# Mutating a nanobody against ribonuclease P protein

The target is the ribonuclease P protein component from Flavobacteriales.

Target sequence: MSPTFRKNERLTAPQVMEKLFSEGQSVKQYPFRLHWYSGPEVTQPFQVALSVPKRKVNRAVRRNRIKRKMREAYRLHKEEWLGQVQEPTAAMIVYLDSEDRPLEELERKICVLFEAFLQQQAEREK

Starting nanobody, numbered sequentially along the chain: QVQLVESGGGLVQAGDSLRLACAASGITDNSYLMGWFRQAPGKEREYIARISGEILFAYYADSVKGRYTISRDNAKNTAYLQMNSLKPEDTANYYCAATKSYSNLRSVSGWSYWGQGTQVTVSS

Predicted starting complex, target first:
Amino acid sequence: MSPTFRKNERLTAPQVMEKLFSEGQSVKQYPFRLHWYSGPEVTQPFQVALSVPKRKVNRAVRRNRIKRKMREAYRLHKEEWLGQVQEPTAAMIVYLDSEDRPLEELERKICVLFEAFLQQQAEREK
Amino acid sequence: QVQLVESGGGLVQAGDSLRLACAASGITDNSYLMGWFRQAPGKEREYIARISGEILFAYYADSVKGRYTISRDNAKNTAYLQMNSLKPEDTANYYCAATKSYSNLRSVSGWSYWGQGTQVTVSS
Repeated sequence: MSPTFRKNERLTAPQVMEKLFSEGQSVKQYPFRLHWYSGPEVTQPFQVALSVPKRKVNRAVRRNRIKRKMREAYRLHKEEWLGQVQEPTAAMIVYLDSEDRPLEELERKICVLFEAFLQQQAEREK
Repeated sequence: QVQLVESGGGLVQAGDSLRLACAASGITDNSYLMGWFRQAPGKEREYIARISGEILFAYYADSVKGRYTISRDNAKNTAYLQMNSLKPEDTANYYCAATKSYSNLRSVSGWSYWGQGTQVTVSS
């Protein structure tokens, strides 16, 4: 069964995004940073937004290509770790590099990023 | 290059524990995942568990969750599989594996390097 990335998995609510940056935590696994927040405003089990900042990648075609690779990497691997998310969580994955990278590398790094997130979330619950 | 050598197998009784070790050589950084598979007589090789090198995060197959624990010592390049509450159904040849790719990790095809296996036999 092919993994999907449905509308209810996408973080779009402005109130939650504001809380993500004002109250959330983060983990870093270059070339990614993941910001996350698990307050009461988060109603879905896991929602994510993907960001390729213009100041890091100034050409729109390149930003879109990188974002497409990030989306694919997330979609392909999310089922390996989503079942371990402790509480409803909103997240944003930010691309920190200026250069395009192969999909296989981004797949590995996004998986390590989520492992770091899960570890941080579990440590907070103690 | 990358070589994997399993140890710690043997004959035990139902309810016993065993700890397997997999010593790796030729691993040059922490980006390698290490994992365990097993093959019971007449069956296909089945995924059991894996552990990442960078975060030391463990994943388990449902069939062994709660009974087995995978761990890893990066300084020694060694992965361990602690097997508790062993059942006769756990009788199998246990294989260590390693890879740098997160693709197809529940399948034999996802793993690049393999050990020779160590036999675990659980009598009733």

All structures and outcomes here come from a predictive model, and real binding may differ.

## Trial 1: I55->P

The nanobody's I55, in CDR2, rests against target residues V112, E115 and A116, and its backbone hydrogen-bonds to Q119. Proline here is predicted to be severely damaging. The model finds no convincing pose, perhaps because proline constrains the backbone and offers less side chain for packing. The starting design remains the baseline.

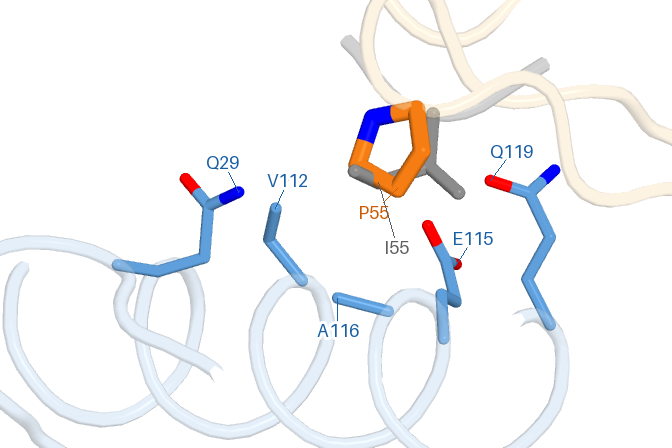
I55->P (old side chain gray, new orange), overlaid on the earlier pose, with target residues Q29, V112, E115, A116 and Q119 in blue. Here and below, any dashes link polar atoms that lie close in one sampled model; the description keeps to bonds found in a majority of the models.

## Trial 2: A58->H

A58, in CDR2, has no consistent contact with the target. The mutation is predicted to be tolerated, with no real gain, and is not kept. Histidine makes no lasting contact either. The nanobody's R50 loses its salt bridge to target E80, and I55 its contact with V112, at little apparent cost.

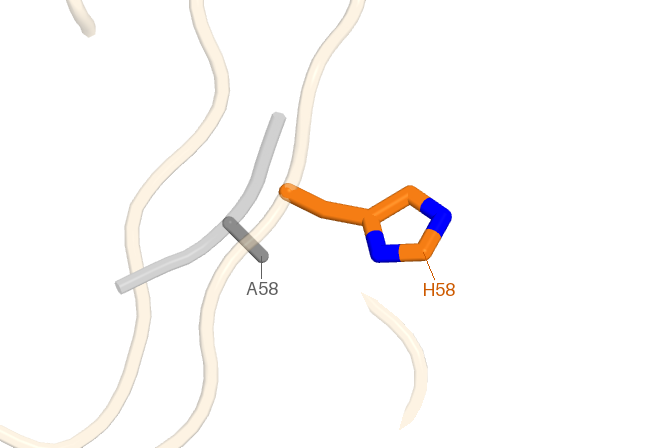
A58->H, with no target residue near enough to draw.

## Trial 3: I55->S and S101->T

I55 lies on the target's V112, E115 and A116, while S101 in CDR3 only grazes E104. By the score, the pair is far inferior to the baseline. No reliable pose emerges. Small, polar serine may be a poor substitute for isoleucine's packing, but the two mutations cannot be separated.

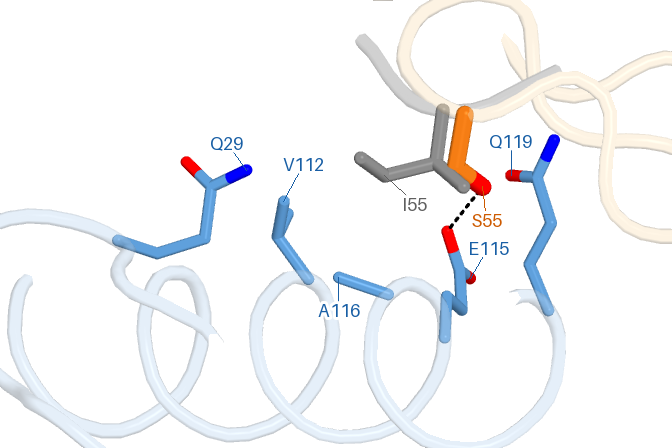
I55->S, with target residues Q29, V112, E115, A116 and Q119.

## Trial 4: F57->I

The ring of F57, in CDR2, lies against target Q84, E115 and L118. Isoleucine is predicted to be highly damaging. The nanobody's placement becomes uncertain. Both residues are hydrophobic, so the site probably needs the reach or flat face of the ring.

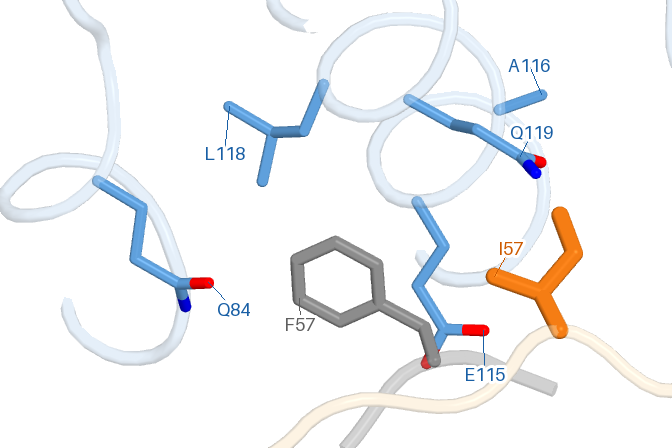
F57->I, with target residues Q84, E115, A116, L118 and Q119.

## Trial 5: I55->L and Y102->I

Alongside I55 and its contacts around target A116, this trial changes CDR3's Y102, which presses against target R108, C111, V112 and E115 and hydrogen-bonds to E115. The double mutant is far inferior by the score. It has no dependable pose. Losing tyrosine's ring and hydroxyl is a plausible cause, though leucine may contribute.

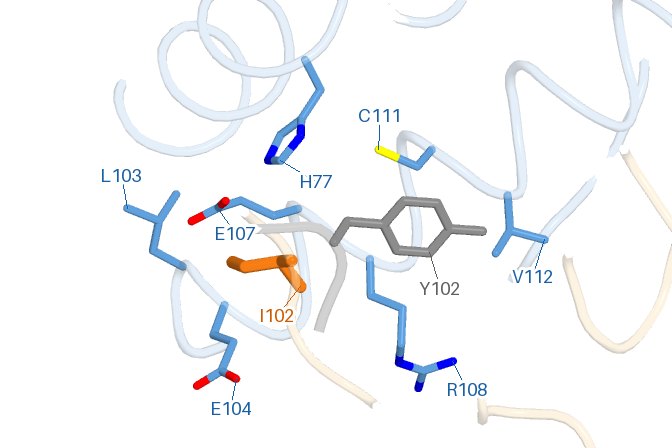
Y102->I, overlaid on the earlier pose, with target residues H77, L103, E104, E107, R108, C111 and V112.

## Trial 6: S31->G

S31, in CDR1, just brushes target R108. Glycine is predicted to be tolerated, and the baseline stays unchanged. Even that faint contact disappears, suggesting that serine contributes little.

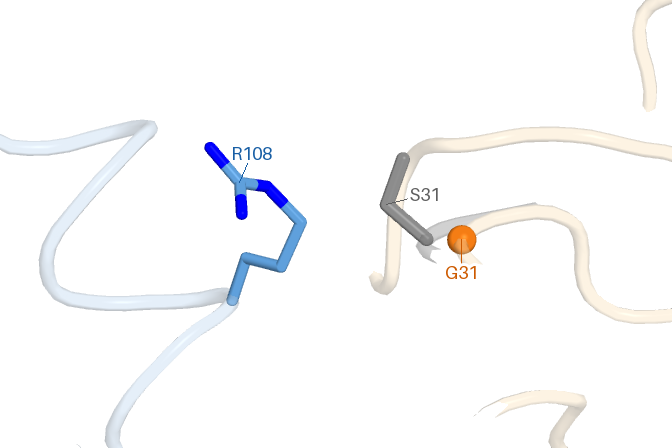
S31->G, with target residue R108.

## Trial 7: R106->G

R106, in CDR3, forms a salt bridge with target E80. Replacing it with glycine is predicted to be advantageous, and this variant becomes the baseline. G106 has no stable target contact, but the backbone of the nanobody's Y102 gains a hydrogen bond to target H77, while I55 loses touch with V112. A small shift of the loop may compensate for the missing bridge.

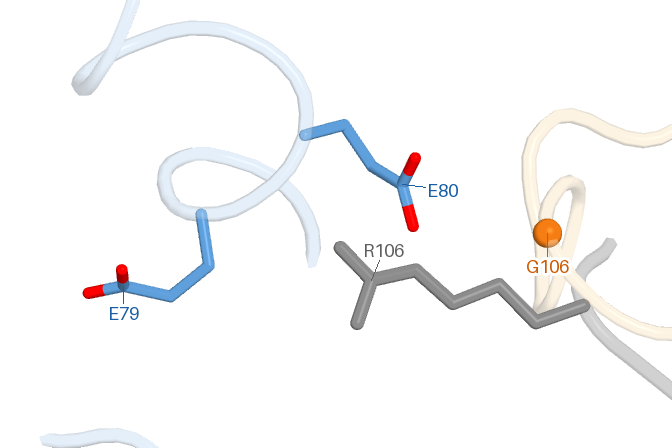
R106->G, with target residues E79 and E80.

## Trial 8: Y59->Q and Y102->L

In the new baseline, CDR2's Y59 leans on target Q84, and Y102 has its contacts with target R108, C111, V112 and E115 plus the bond to H77. Together the mutations are predicted to be very damaging. The model cannot place the nanobody with confidence. Two aromatic rings go at once, so neither loss can be singled out.

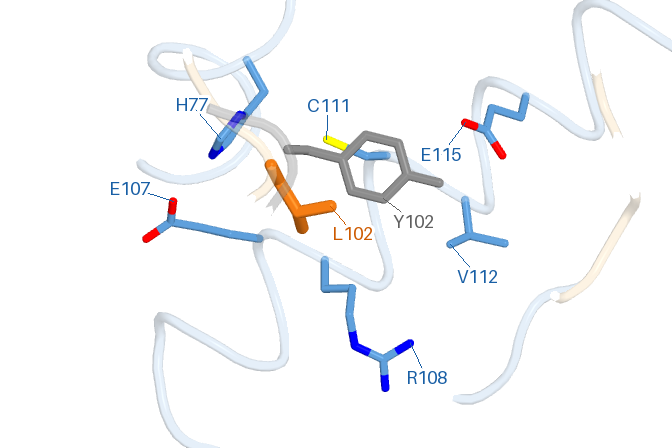
Y102->L, overlaid on the earlier pose, with target residues H77, E107, R108, C111, V112 and E115.

## Trial 9: I55->P

I55 now touches target E115 and A116 and retains its backbone bond to Q119. On this G106 baseline, proline is far inferior by the score. Again no credible pose results, consistent with a backbone that cannot accommodate proline's ring.

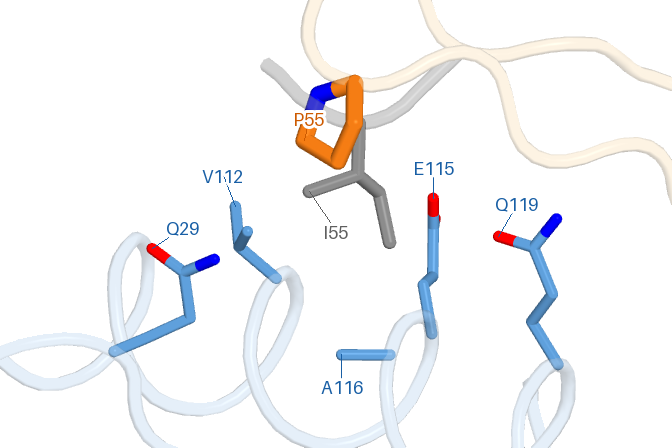
I55->P, with target residues Q29, V112, E115, A116 and Q119.

## Trial 10: S31->K

S31 makes only glancing contact with target R108. Lysine is predicted to be strongly advantageous and joins G106 in the baseline. K31 lies against R108, bringing two positive charges close. The nanobody's N104 gains a backbone hydrogen bond to target E80, while Y102 loses its contact with R108. Packing by lysine's long hydrocarbon stem may outweigh the repulsion, though the contacts do not fully explain so large a gain.

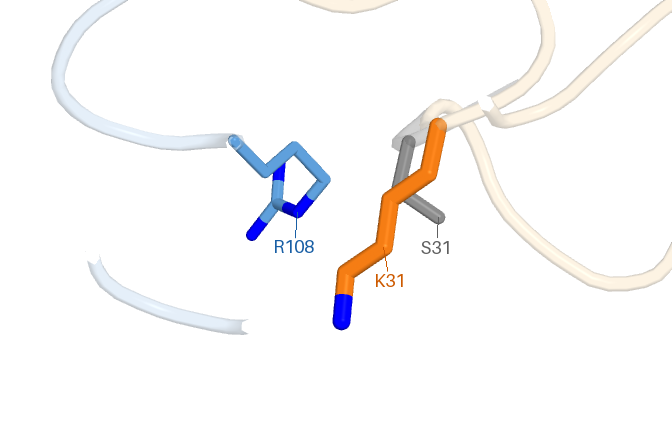
S31->K, with target residue R108.

## Trial 11: Y59->H and G106->R

Y59 sits against target Q84, and G106 has no regular partner. The combination is superior by the score and becomes the baseline, with K31 retained.

H59 keeps the Q84 contact. The restored R106 rests on target E80, forms a salt bridge with it and hydrogen-bonds to its backbone. The nanobody's R50 regains its E80 bridge and Y102 its R108 contact, while the backbone bonds from Y102 to H77 and from N104 to E80 disappear. Two arginines plausibly suit the acidic E80, but neither mutation is isolated. Since removing R106 helped earlier, its value may depend on the surrounding sequence.

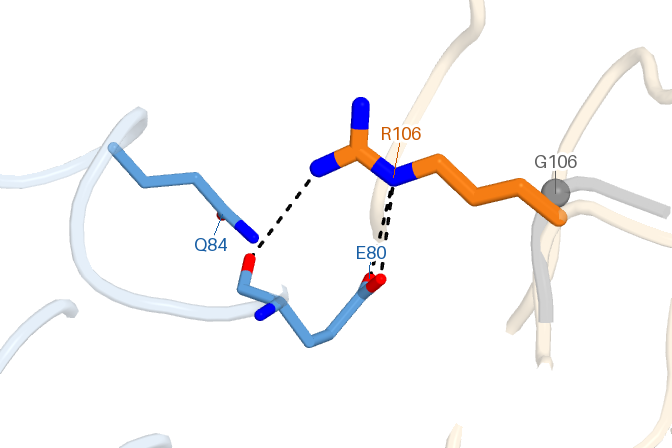
G106->R, with target residues E80 and Q84.

## Trial 12: R50->L

R50, in CDR2, is salt-bridged to target E80. The model predicts leucine to be severely damaging. No trustworthy pose remains, possibly because a shorter, nonpolar side chain offers nothing to the target's carboxylate.

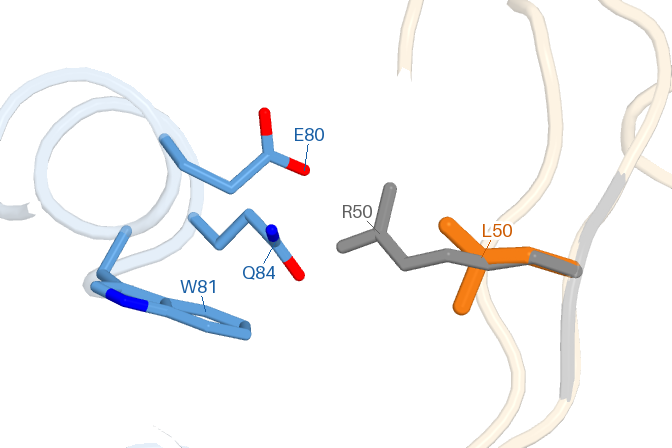
R50->L, overlaid on the earlier pose, with target residues E80, W81 and Q84.

## Trial 13: Y102->I

Y102 spans target R108, C111, V112 and E115, with a hydrogen bond to E115. Isoleucine alone is far inferior to the baseline by the score. The pose is no longer well defined. This isolates a mutation from trial 5 and suggests that an aliphatic side chain cannot replace tyrosine's broad ring and hydroxyl.

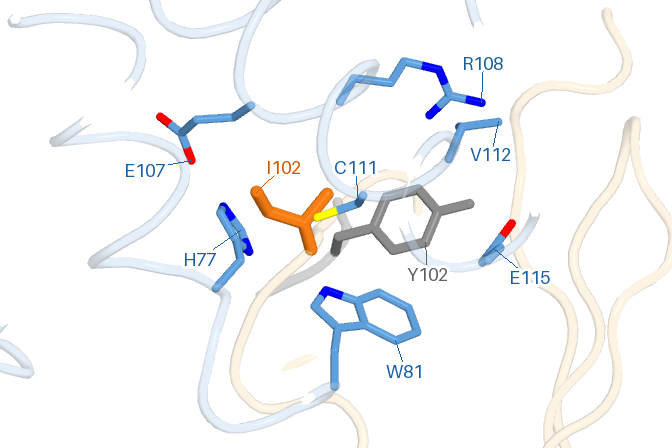
Y102->I, overlaid on the earlier pose, with target residues H77, W81, E107, R108, C111, V112 and E115.

## Trial 14: E54->L

E54, in CDR2, touches target V112 and forms a salt bridge with R108, having paired with K109 in the starting design. Leucine is predicted to be highly damaging. The nanobody adopts a different pose, with L54 against target C111, V112 and E115 and its backbone bonded to E115. The negative charge probably helps align the nanobody on this basic end of the helix.

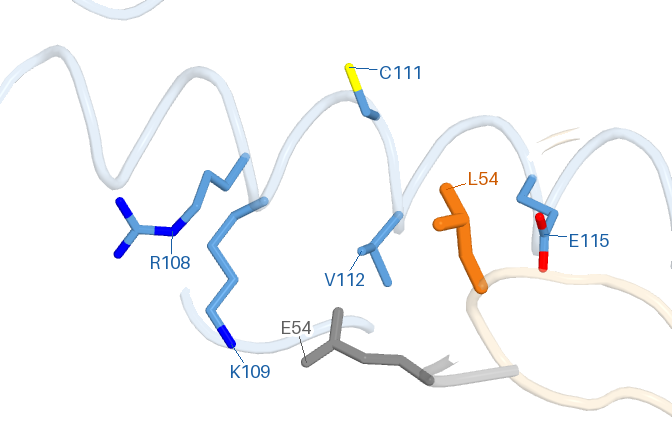
E54->L, with target residues R108, K109, C111, V112 and E115.

## Trial 15: L56->F

L56, in CDR2, skims target Q119. Phenylalanine is predicted to be tolerated without benefit and is not adopted. It reaches Q119 just as faintly, so the added bulk seems to go unused.

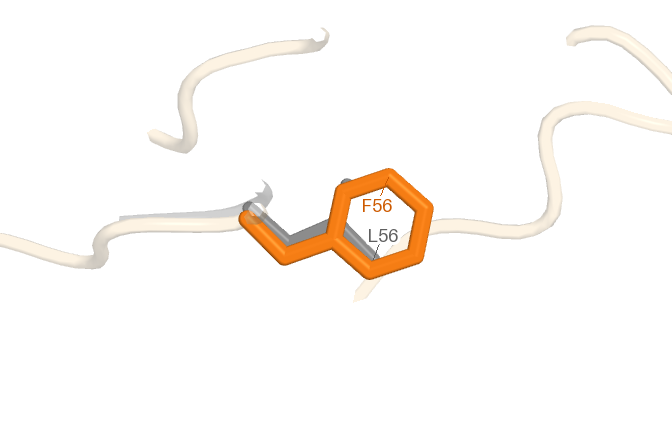
L56->F, with no target residue within drawing range.

## Trial 16: R50->K

R50 shares target E80 with the nanobody's R106. The lysine variant is inferior by the score, though less so than the leucine one. K50 makes no persistent target contact, and R106 loses its packing and salt bridge with E80, while Y102 regains its backbone bond to target H77. Charge alone seems insufficient, and arginine's reach and forked tip probably matter.

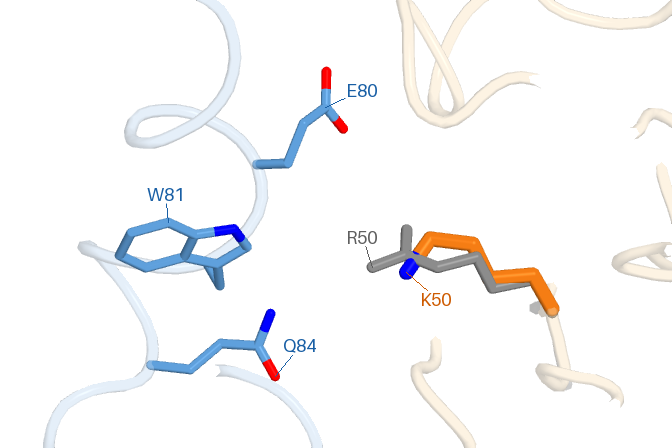
R50->K, with target residues E80, W81 and Q84.

## Trial 17: N104->G

N104, in CDR3, has no sustained target contact in this baseline. Glycine is predicted to be tolerated, with no clear change, and is not carried forward. It makes no contact either, suggesting that this side chain is dispensable.

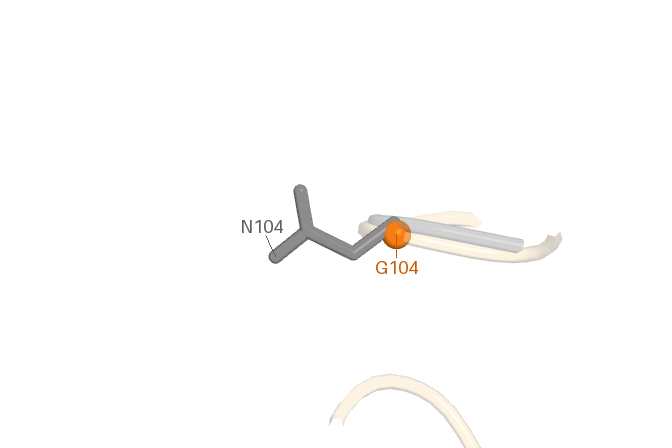
N104->G, with no target residue close enough to show.

## The resulting design

The best design comes from trial 11. It carries S31->K and Y59->H, with R106 restored. It is far superior to the start by the score, and its predicted interface is confident.

Final sequence: QVQLVESGGGLVQAGDSLRLACAASGITDNKYLMGWFRQAPGKEREYIARISGEILFAHYADSVKGRYTISRDNAKNTAYLQMNSLKPEDTANYYCAATKSYSNLRSVSGWSYWGQGTQVTVSS

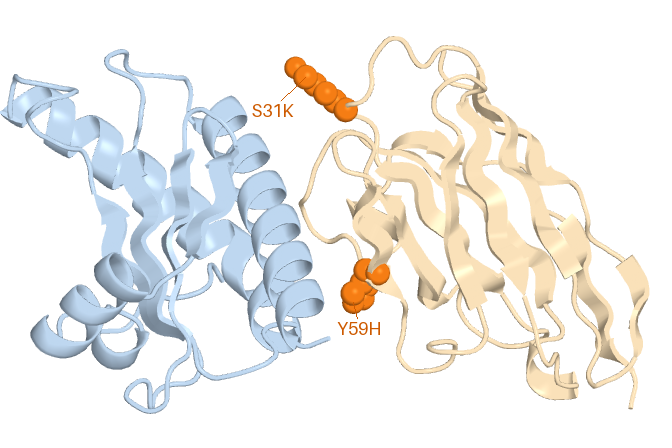
The whole final complex, with the target pale blue, the nanobody pale orange and side chains that differ from the start as orange spheres.

## What this target wants from a binder

The predictions favor covering the target helix from R108 to Q119. The nanobody's Y102 and F57 supply aromatic rings that isoleucine cannot replace. I55 adds hydrophobic packing and a backbone bond to target Q119, while S52 and Y102 both hydrogen-bond to target E115.

Around this core, the model prefers an acidic side chain at nanobody position 54, facing target R108 or K109, and arginine at position 50, facing target E80. Lysine at position 31 gives the largest predicted gain, packing against target R108 despite their like charges. R106 adds contacts with E80, but its benefit appears only together with H59, which rests on target Q84. Nanobody positions 56, 58 and 104 accept the mutations tried without improving.

The predictions argue against proline at 55, aliphatic replacements at 57 or 102, leucine at 50 or 54, and even the conservative exchange of R50 for lysine.